Scientist: Let's start with the surface the binder covers. What is it like?

Colleague: It is a mixed patch: the edge of a strand with nonpolar side chains, a neighbouring helix, and loops carrying both charges. The target is a bacterial universal stress protein, and the binder is a 78-residue minibinder.

Scientist: Here are the two starting sequences.
Target: MLQEYKKIMVGIDGSVESANAFDKAVAVAKRNDAELLLVNVIDLRAFQSISTYDTMVAEDTKKGAENLVADFAEEARAAGLDNVRTRVEFGAPKVMMATTIPDEEKVDLLMIGATGLSYIERLFIGSVAQYIVTHAKCDTLIVR
Starting binder: HPPEVRIEEVEVFPQGEDGNAHLISLRLNTDGRERRLFVKVEGPFTEENVSQVFESLLPHVGLSEEDIRELLRRIFNR

The two are predicted to dock like this:
Amino acid sequence: MLQEYKKIMVGIDGSVESANAFDKAVAVAKRNDAELLLVNVIDLRAFQSISTYDTMVAEDTKKGAENLVADFAEEARAAGLDNVRTRVEFGAPKVMMATTIPDEEKVDLLMIGATGLSYIERLFIGSVAQYIVTHAKCDTLIVR
Amino acid sequence: HPPEVRIEEVEVFPQGEDGNAHLISLRLNTDGRERRLFVKVEGPFTEENVSQVFESLLPHVGLSEEDIRELLRRIFNR
């Protein structure tokens, strides 16, 4: 008997790792007849080191992120998955990806690409991925 | 020739306060290239539960039914 996933979330950040995770998420969503949610979180904390928040820069950044996830949504539809949505949020990526968005959306499978290297209990995964492993309350597939 | 997948390493780490989740770290070699996958499985750590998760996910990342059977053997039977 297969585990049934109904709502699958994948993180999108423009990296090769997130694109690879996206390809796999489309395949899993099609097999499960699930909704696929494409999420990008813009890290507002990167702006805190600049001393001022510029609303024009934030709007341009958001527009770029929206175009990015829309391009992936279009690719998912071209691959035969029509049940796809996008979400772009400002916030703390770790918390937003691990708890806030999954709880709000009732996500039962979280997929991410692991970017970069870090040492966490003999694991070589990114800091966002490590946080998700520790705090998320749904099944998770991390693709490297 | 079809891609050749070798399972290099399998490690299991308890997660969560009461160990109600487990992280399964997979290090694979596909046609000479190293790949790493991490599967976090919620709920009871049993062969049935893990098998259901693996069968739902791992074929989509290139693992055969035989590969999954070997993973389960390493995790639960040694």

Colleague: One caution: the structures and the outcomes we discuss are all computed, and none has been measured. In the starting model, strand 3 of the binder runs beside target residues Asp139 to Val143, with backbone hydrogen bonds from binder Phe38 to target Ile142 and from binder Lys40 to target Thr140. Helix 1 of the binder lies over target Tyr5, Lys24 and Val28.

Scientist: The first trial is Asn49Arg, in helix 1. Should it be considered a predicted downgrade from the starting design?

Colleague: No, an upgrade, and a large one by prediction. Asn49 has no lasting contact with the target. Arg49 hydrogen-bonds to target Gln3 and forms a salt bridge with target Asp139, a likely benefit of placing positive charge near an acid. The whole binder also shifts, so those contacts may not be the full story. Asn49Arg is carried forward as the current lead.

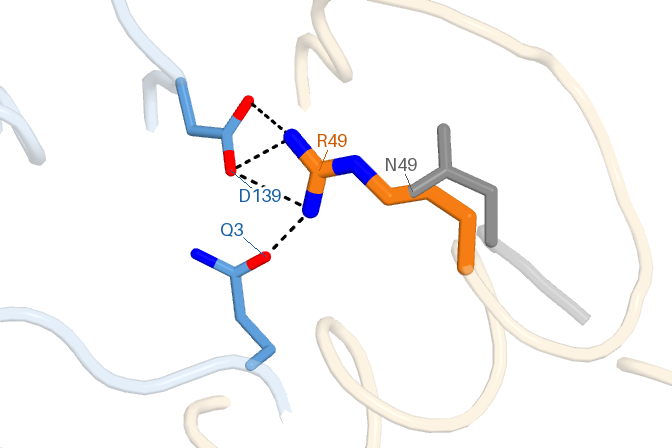
Close-up of Asn49Arg with target residues Gln3 and Asp139; the old side chain is gray, the new one orange and the target blue. These views use one predicted model apiece and draw its polar contacts as dashes; some don't hold up in repeat predictions, and the text doesn't count them.

Scientist: Next is Glu11Ser, in strand 1. Is it predicted to bind the target better or worse than the current lead?

Colleague: Worse, by prediction. Glu11 forms a salt bridge with target Arg122, and Ser11 makes no lasting contact. Serine has no charge to offer the arginine, which probably accounts for the drop. The lead keeps Glu11.

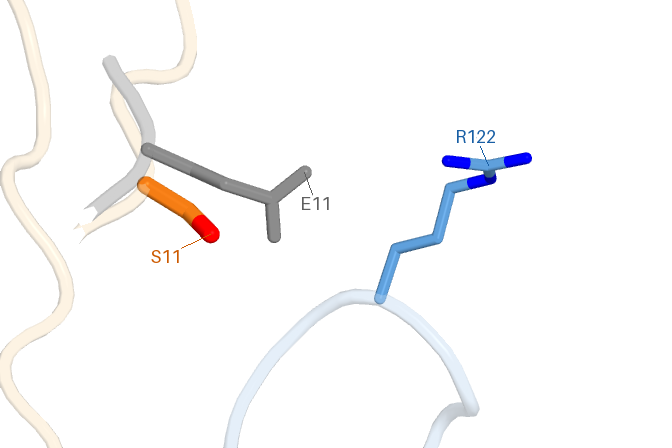
Close-up of Glu11Ser with target residue Arg122.

Scientist: Then Gln52Phe, in helix 1. Does it make a weaker binder, as far as the models can tell?

Colleague: Not weaker, just equivalent in the predictions. Gln52 touches target Met1 and Gln3, whereas Phe52 spreads over Leu2, Gln3, Glu4 and Tyr5. Meanwhile, binder Ser56 loses its hydrogen bond to the backbone of Gln3. The broader aromatic contact may simply be offset by that loss. The lead is unchanged.

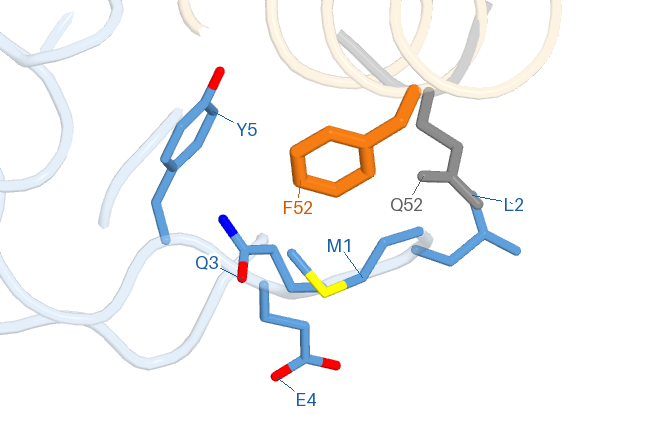
Close-up of Gln52Phe with target residues Met1, Leu2, Gln3, Glu4 and Tyr5.

Scientist: The fourth trial is Lys40Trp, in strand 3. Does it reduce the predicted affinity?

Colleague: Yes, it reduces it greatly in the predictions. The Lys40 side chain hydrogen-bonds to the backbone of target Val133 and Ala136 and lies against Val133 and Thr140, while its own backbone pairs with Thr140. With Trp40, the model cannot place the binder reliably, so there are no new contacts to read. A bulky aromatic ring is probably a poor substitute for a long, charged chain here. Lys40 stays.

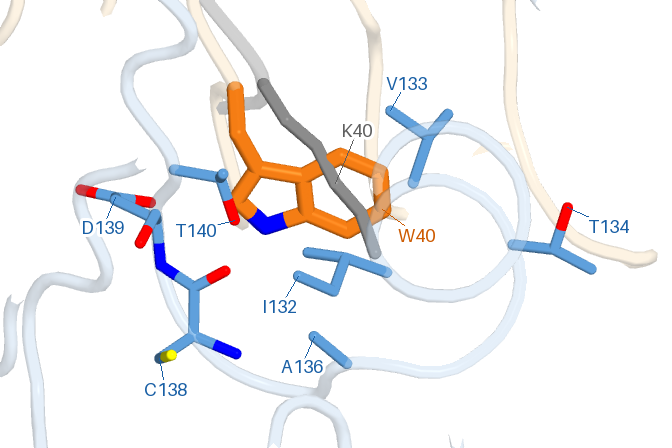
Close-up of Lys40Trp, laid onto the earlier design's pose, with target residues Ile132, Val133, Thr134, Ala136, Cys138, Asp139 and Thr140.

Scientist: In deciding what to keep, should we expect Val61Ala, in helix 1, to bind worse than the current lead?

Colleague: No, about the same is expected. Val61 rests against target Lys24, and the smaller Ala61 keeps only a trace of that contact. The likely reading is that this contact contributes little. The lead still carries Val61.

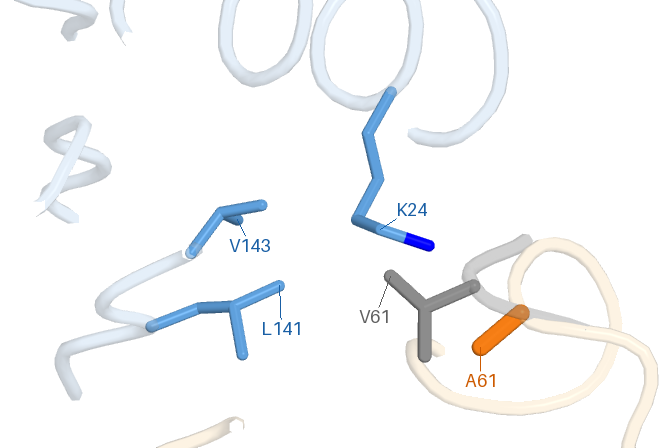
Close-up of Val61Ala with target residues Lys24, Leu141 and Val143.

Scientist: Back to position 52, now with Gln52Val. Would it be preferred over the current lead for engaging the target?

Colleague: No; neither is predicted to bind better. Val52 trades target Met1 and Gln3 for Glu4. Around it, binder Arg49 swaps its hydrogen bond with Gln3 for a salt bridge with Glu4, Ser56 moves its hydrogen bond from the backbone of Gln3 to that of Glu4, and Lys40 gains one to the backbone of Ile132. These exchanges seem to balance out. Gln52 remains in the lead.

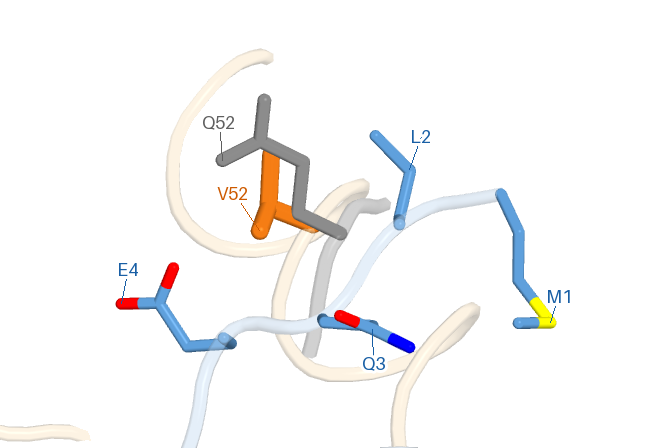
Close-up of Gln52Val with target residues Met1, Leu2, Gln3 and Glu4.

Scientist: Trial seven is Glu42Asn, in strand 3. Should we consider it a predicted downgrade?

Colleague: Yes, a downgrade by prediction. Glu42 lies against target Lys137 and Cys138, and its backbone hydrogen-bonds to Asp139. Asn42 keeps that backbone bond, and its side chain adds hydrogen bonds to the backbone of Lys137 and Cys138. Lys40 also gains one to the backbone of Ile132. The contacts therefore don't explain the result; losing a negative charge beside Lys137 is one possibility. Glu42 stays.

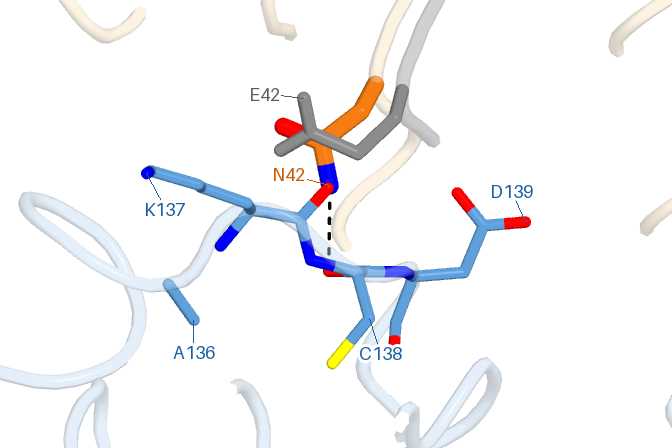
Close-up of Glu42Asn with target residues Ala136, Lys137, Cys138 and Asp139.

Scientist: What about Leu23Ala, in strand 2: is it predicted to bind better or worse than the current lead?

Colleague: Much worse, by prediction. Leu23 sits against target Val133, and Ala23 hardly reaches it. Losing nonpolar contact between the two side chains is the probable reason. The lead keeps Leu23.

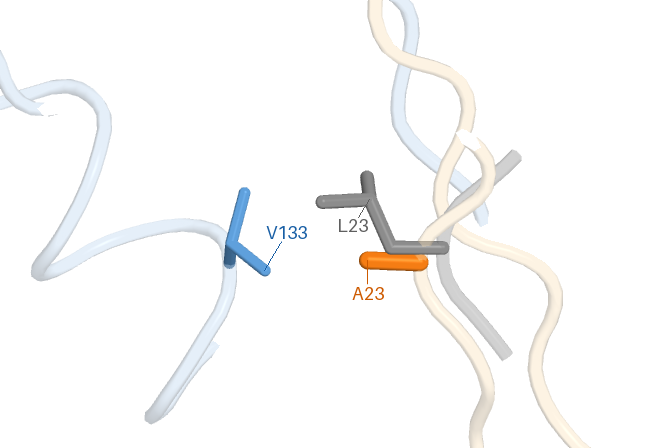
Close-up of Leu23Ala with target residue Val133.

Scientist: Val53Leu, in helix 1, adds only a little bulk. Is it predicted to be a weaker binder?

Colleague: Yes, a much weaker one in the predictions. Val53 makes only slight contact with target Gln3, Tyr5 and Asp139. With Leu53, the model no longer settles on a trustworthy position for the binder. Those slight contacts don't explain so large a drop, though the extra size may be hard to fit. Val53 stays.

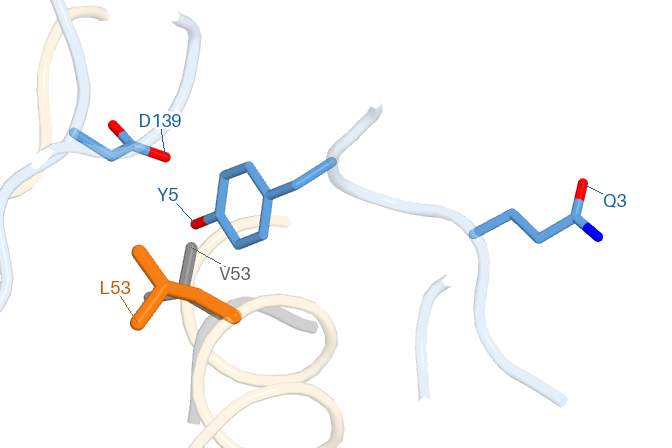
Close-up of Val53Leu with target residues Gln3, Tyr5 and Asp139.

Scientist: Now Leu57Ala, also in helix 1. Does it reduce the predicted affinity?

Colleague: Yes, the predictions have it reduced. Leu57 nestles among target Tyr5, Val28, Leu109 and Leu141. Ala57 retains only faint contact with Val28 and Leu141. The smaller side chain probably gives up too much nonpolar contact. Leu57 is kept.

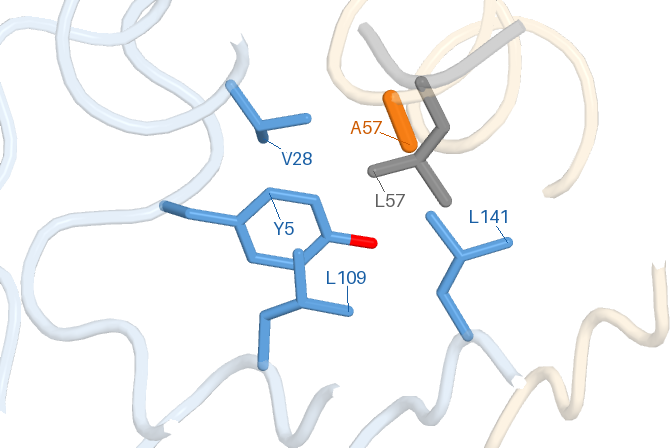
Close-up of Leu57Ala with target residues Tyr5, Val28, Leu109 and Leu141.

Scientist: For our keep list, should His60Met, in the same helix, be expected to bind worse than the current lead?

Colleague: No, it is expected to bind better. His60 touches target Ala27, Val28 and Arg31; Met60 touches Lys24 and Val28. Nearby, binder Leu37 moves from Val143 to Leu141. A nonpolar methionine may simply suit Val28 better than histidine does. His60Met joins Asn49Arg in the current lead.

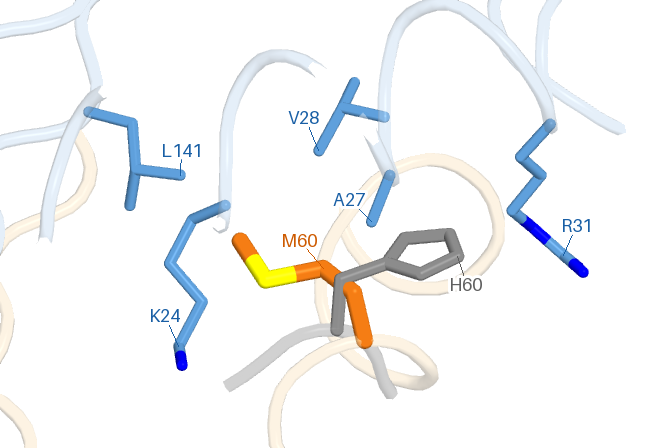
Close-up of His60Met with target residues Lys24, Ala27, Val28, Arg31 and Leu141.

Scientist: With that lead, Leu57Tyr returns to position 57. Would it be preferred for engaging the target?

Colleague: No, the current lead is predicted to bind far better. Yet Tyr57 keeps Leu57's contacts with target Tyr5, Val28 and Leu109 and adds Leu141. Arg49 exchanges its hydrogen bond with Gln3 for a salt bridge with Glu4, and binder Arg36 moves away from the like charge of Arg144. The contacts don't explain the fall; tyrosine's extra size or its polar hydroxyl may be unwelcome in this nonpolar spot. Leu57 stays.

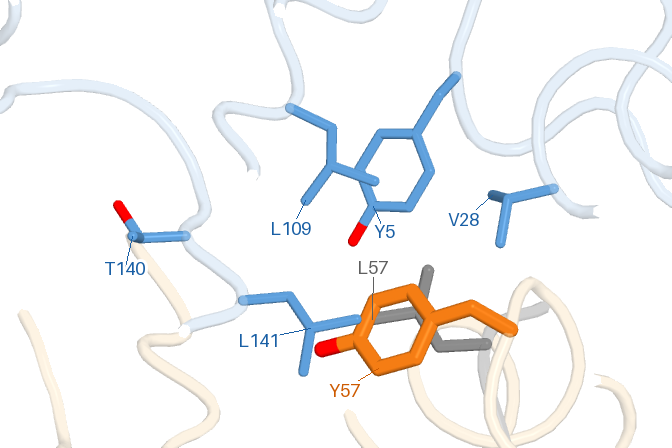
Close-up of Leu57Tyr with target residues Tyr5, Val28, Leu109, Thr140 and Leu141.

Scientist: Position 49 comes up again with Arg49Ser. Is that a predicted downgrade from the current lead?

Colleague: Yes, a large downgrade by prediction. Arg49 has its hydrogen bond to target Gln3 and its salt bridge with Asp139; Ser49 has no lasting contact. Leu57 also loses Leu109, while Leu37 regains Val143. Serine is probably too short and lacks the charge to replace what arginine does. Arg49 is retained.

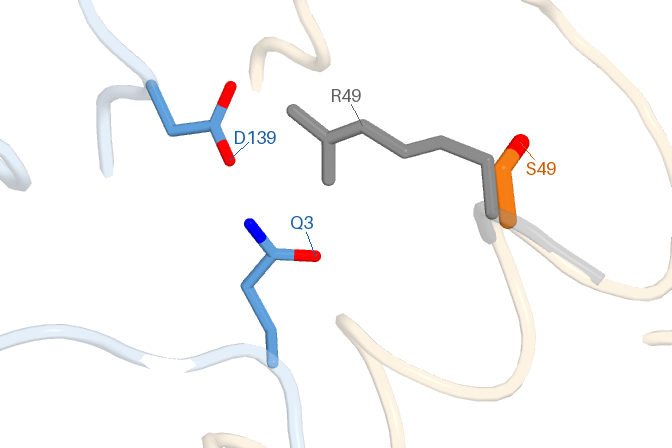
Close-up of Arg49Ser with target residues Gln3 and Asp139.

Scientist: And Arg49Tyr at the same position: better or worse than the current lead, by prediction?

Colleague: Neither; the two are predicted to be about the same. Tyr49 lies against target Gln3 and hydrogen-bonds to Asp139, and Ser56 gains a hydrogen bond to Asn32. Tyrosine lacks the charge, but its polar hydroxyl can apparently still serve Asp139. The lead keeps Arg49.

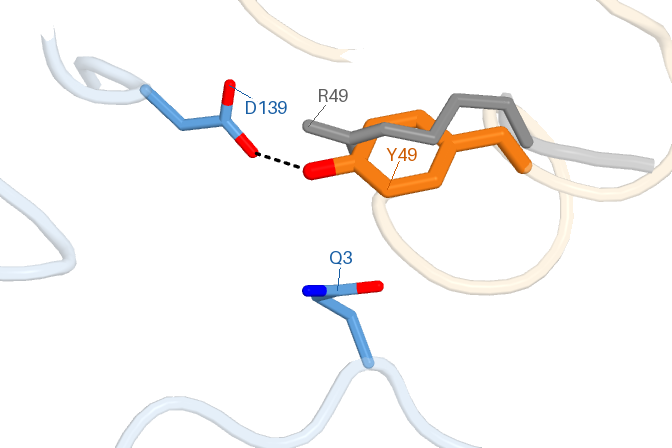
Close-up of Arg49Tyr with target residues Gln3 and Asp139.

Scientist: Next is Gln52Arg. Do the models make it a weaker binder of the target?

Colleague: Not weaker; stronger, in fact, by prediction. Gln52 touches target Met1 and Gln3 and shares a backbone hydrogen bond with Gln3. Arg52 instead lies along Glu4 and forms a salt bridge with it. Arg49 also gains a salt bridge with Glu4, losing its hydrogen bond to Gln3. Ser56 gives up its bond to the Gln3 backbone, and Leu57 loses Leu109. Positive charge meeting acidic Glu4 is the likely gain. Gln52Arg is carried forward.

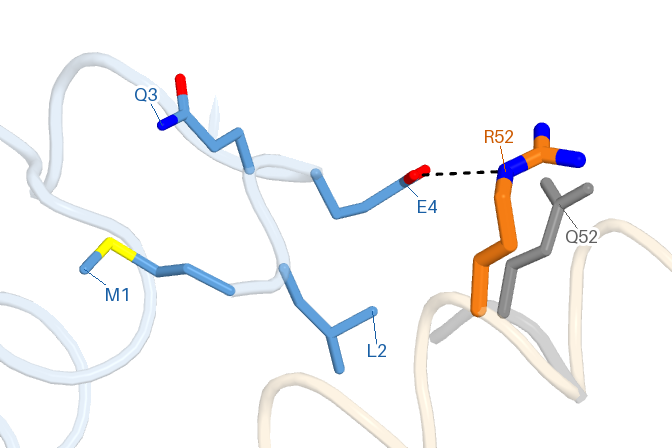
Close-up of Gln52Arg with target residues Met1, Leu2, Gln3 and Glu4.

Scientist: Then Glu55Pro, in helix 1. Does it reduce the predicted affinity?

Colleague: No, the predictions leave it as it is. Pro55 keeps Glu55's contact with target Leu2 and the backbone hydrogen bond to Arg31. Leu23 gains contact with Phe124, and Phe38 with Tyr119 and Phe124. Why those additions bring no predicted gain isn't clear from the contacts. The lead keeps Glu55.

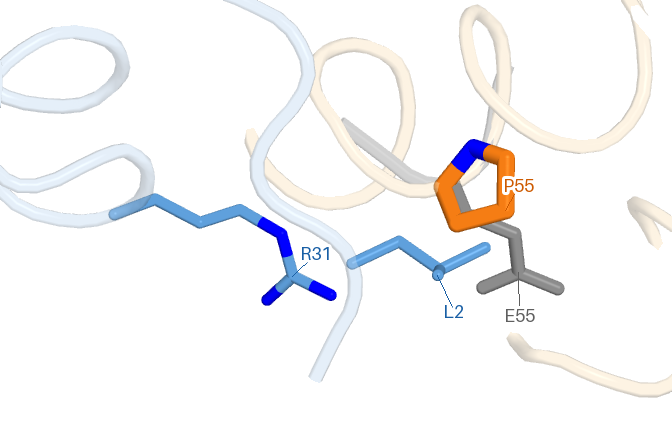
Close-up of Glu55Pro with target residues Leu2 and Arg31.

Scientist: That was the last trial. Which design is the overall best?

Colleague: The one carrying Asn49Arg/Gln52Arg/His60Met, predicted to bind far better than the starting design.
Final binder: HPPEVRIEEVEVFPQGEDGNAHLISLRLNTDGRERRLFVKVEGPFTEERVSRVFESLLPMVGLSEEDIRELLRRIFNR

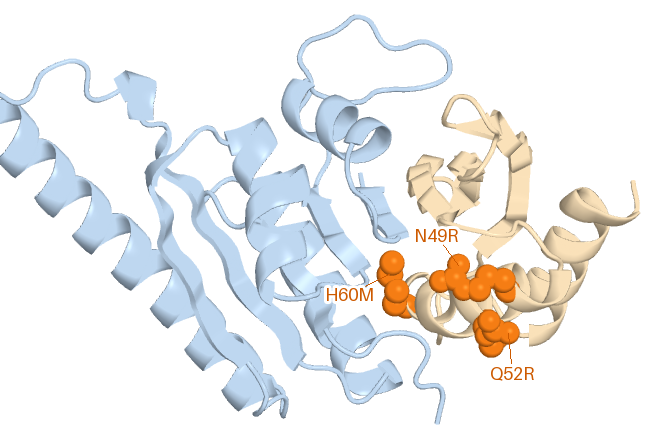
The whole final complex, with the target pale blue, the binder pale orange and the side chains that differ from the start as orange spheres.

Scientist: So what does this target want from a binder?

Colleague: The predictions favor three things. First, nonpolar side chains of the right size: leucine at 23 against target Val133, and leucine at 57 among Tyr5, Val28 and Leu141. Alanine is too small at either position, and tyrosine at 57 fares badly despite its contacts. Methionine is favored over histidine at 60, beside Val28.

Second, side chains matched to the charged rim. Position 49 wants one that reaches Asp139: arginine or tyrosine serves, while serine does not. At 52, arginine facing Glu4 is the only substitution with a predicted gain; phenylalanine and valine merely hold level. Glutamate is favored at 11, facing Arg122, and at 42, near Lys137, though the reason at 42 is less certain.

Third, an undisturbed strand 3, with Lys40 reaching the backbone of Val133 and Ala136. Avoid tryptophan there, and avoid enlarging Val53. Positions 55 and 61 look tolerant of the one substitution tried at each, so they are less promising places to seek gains.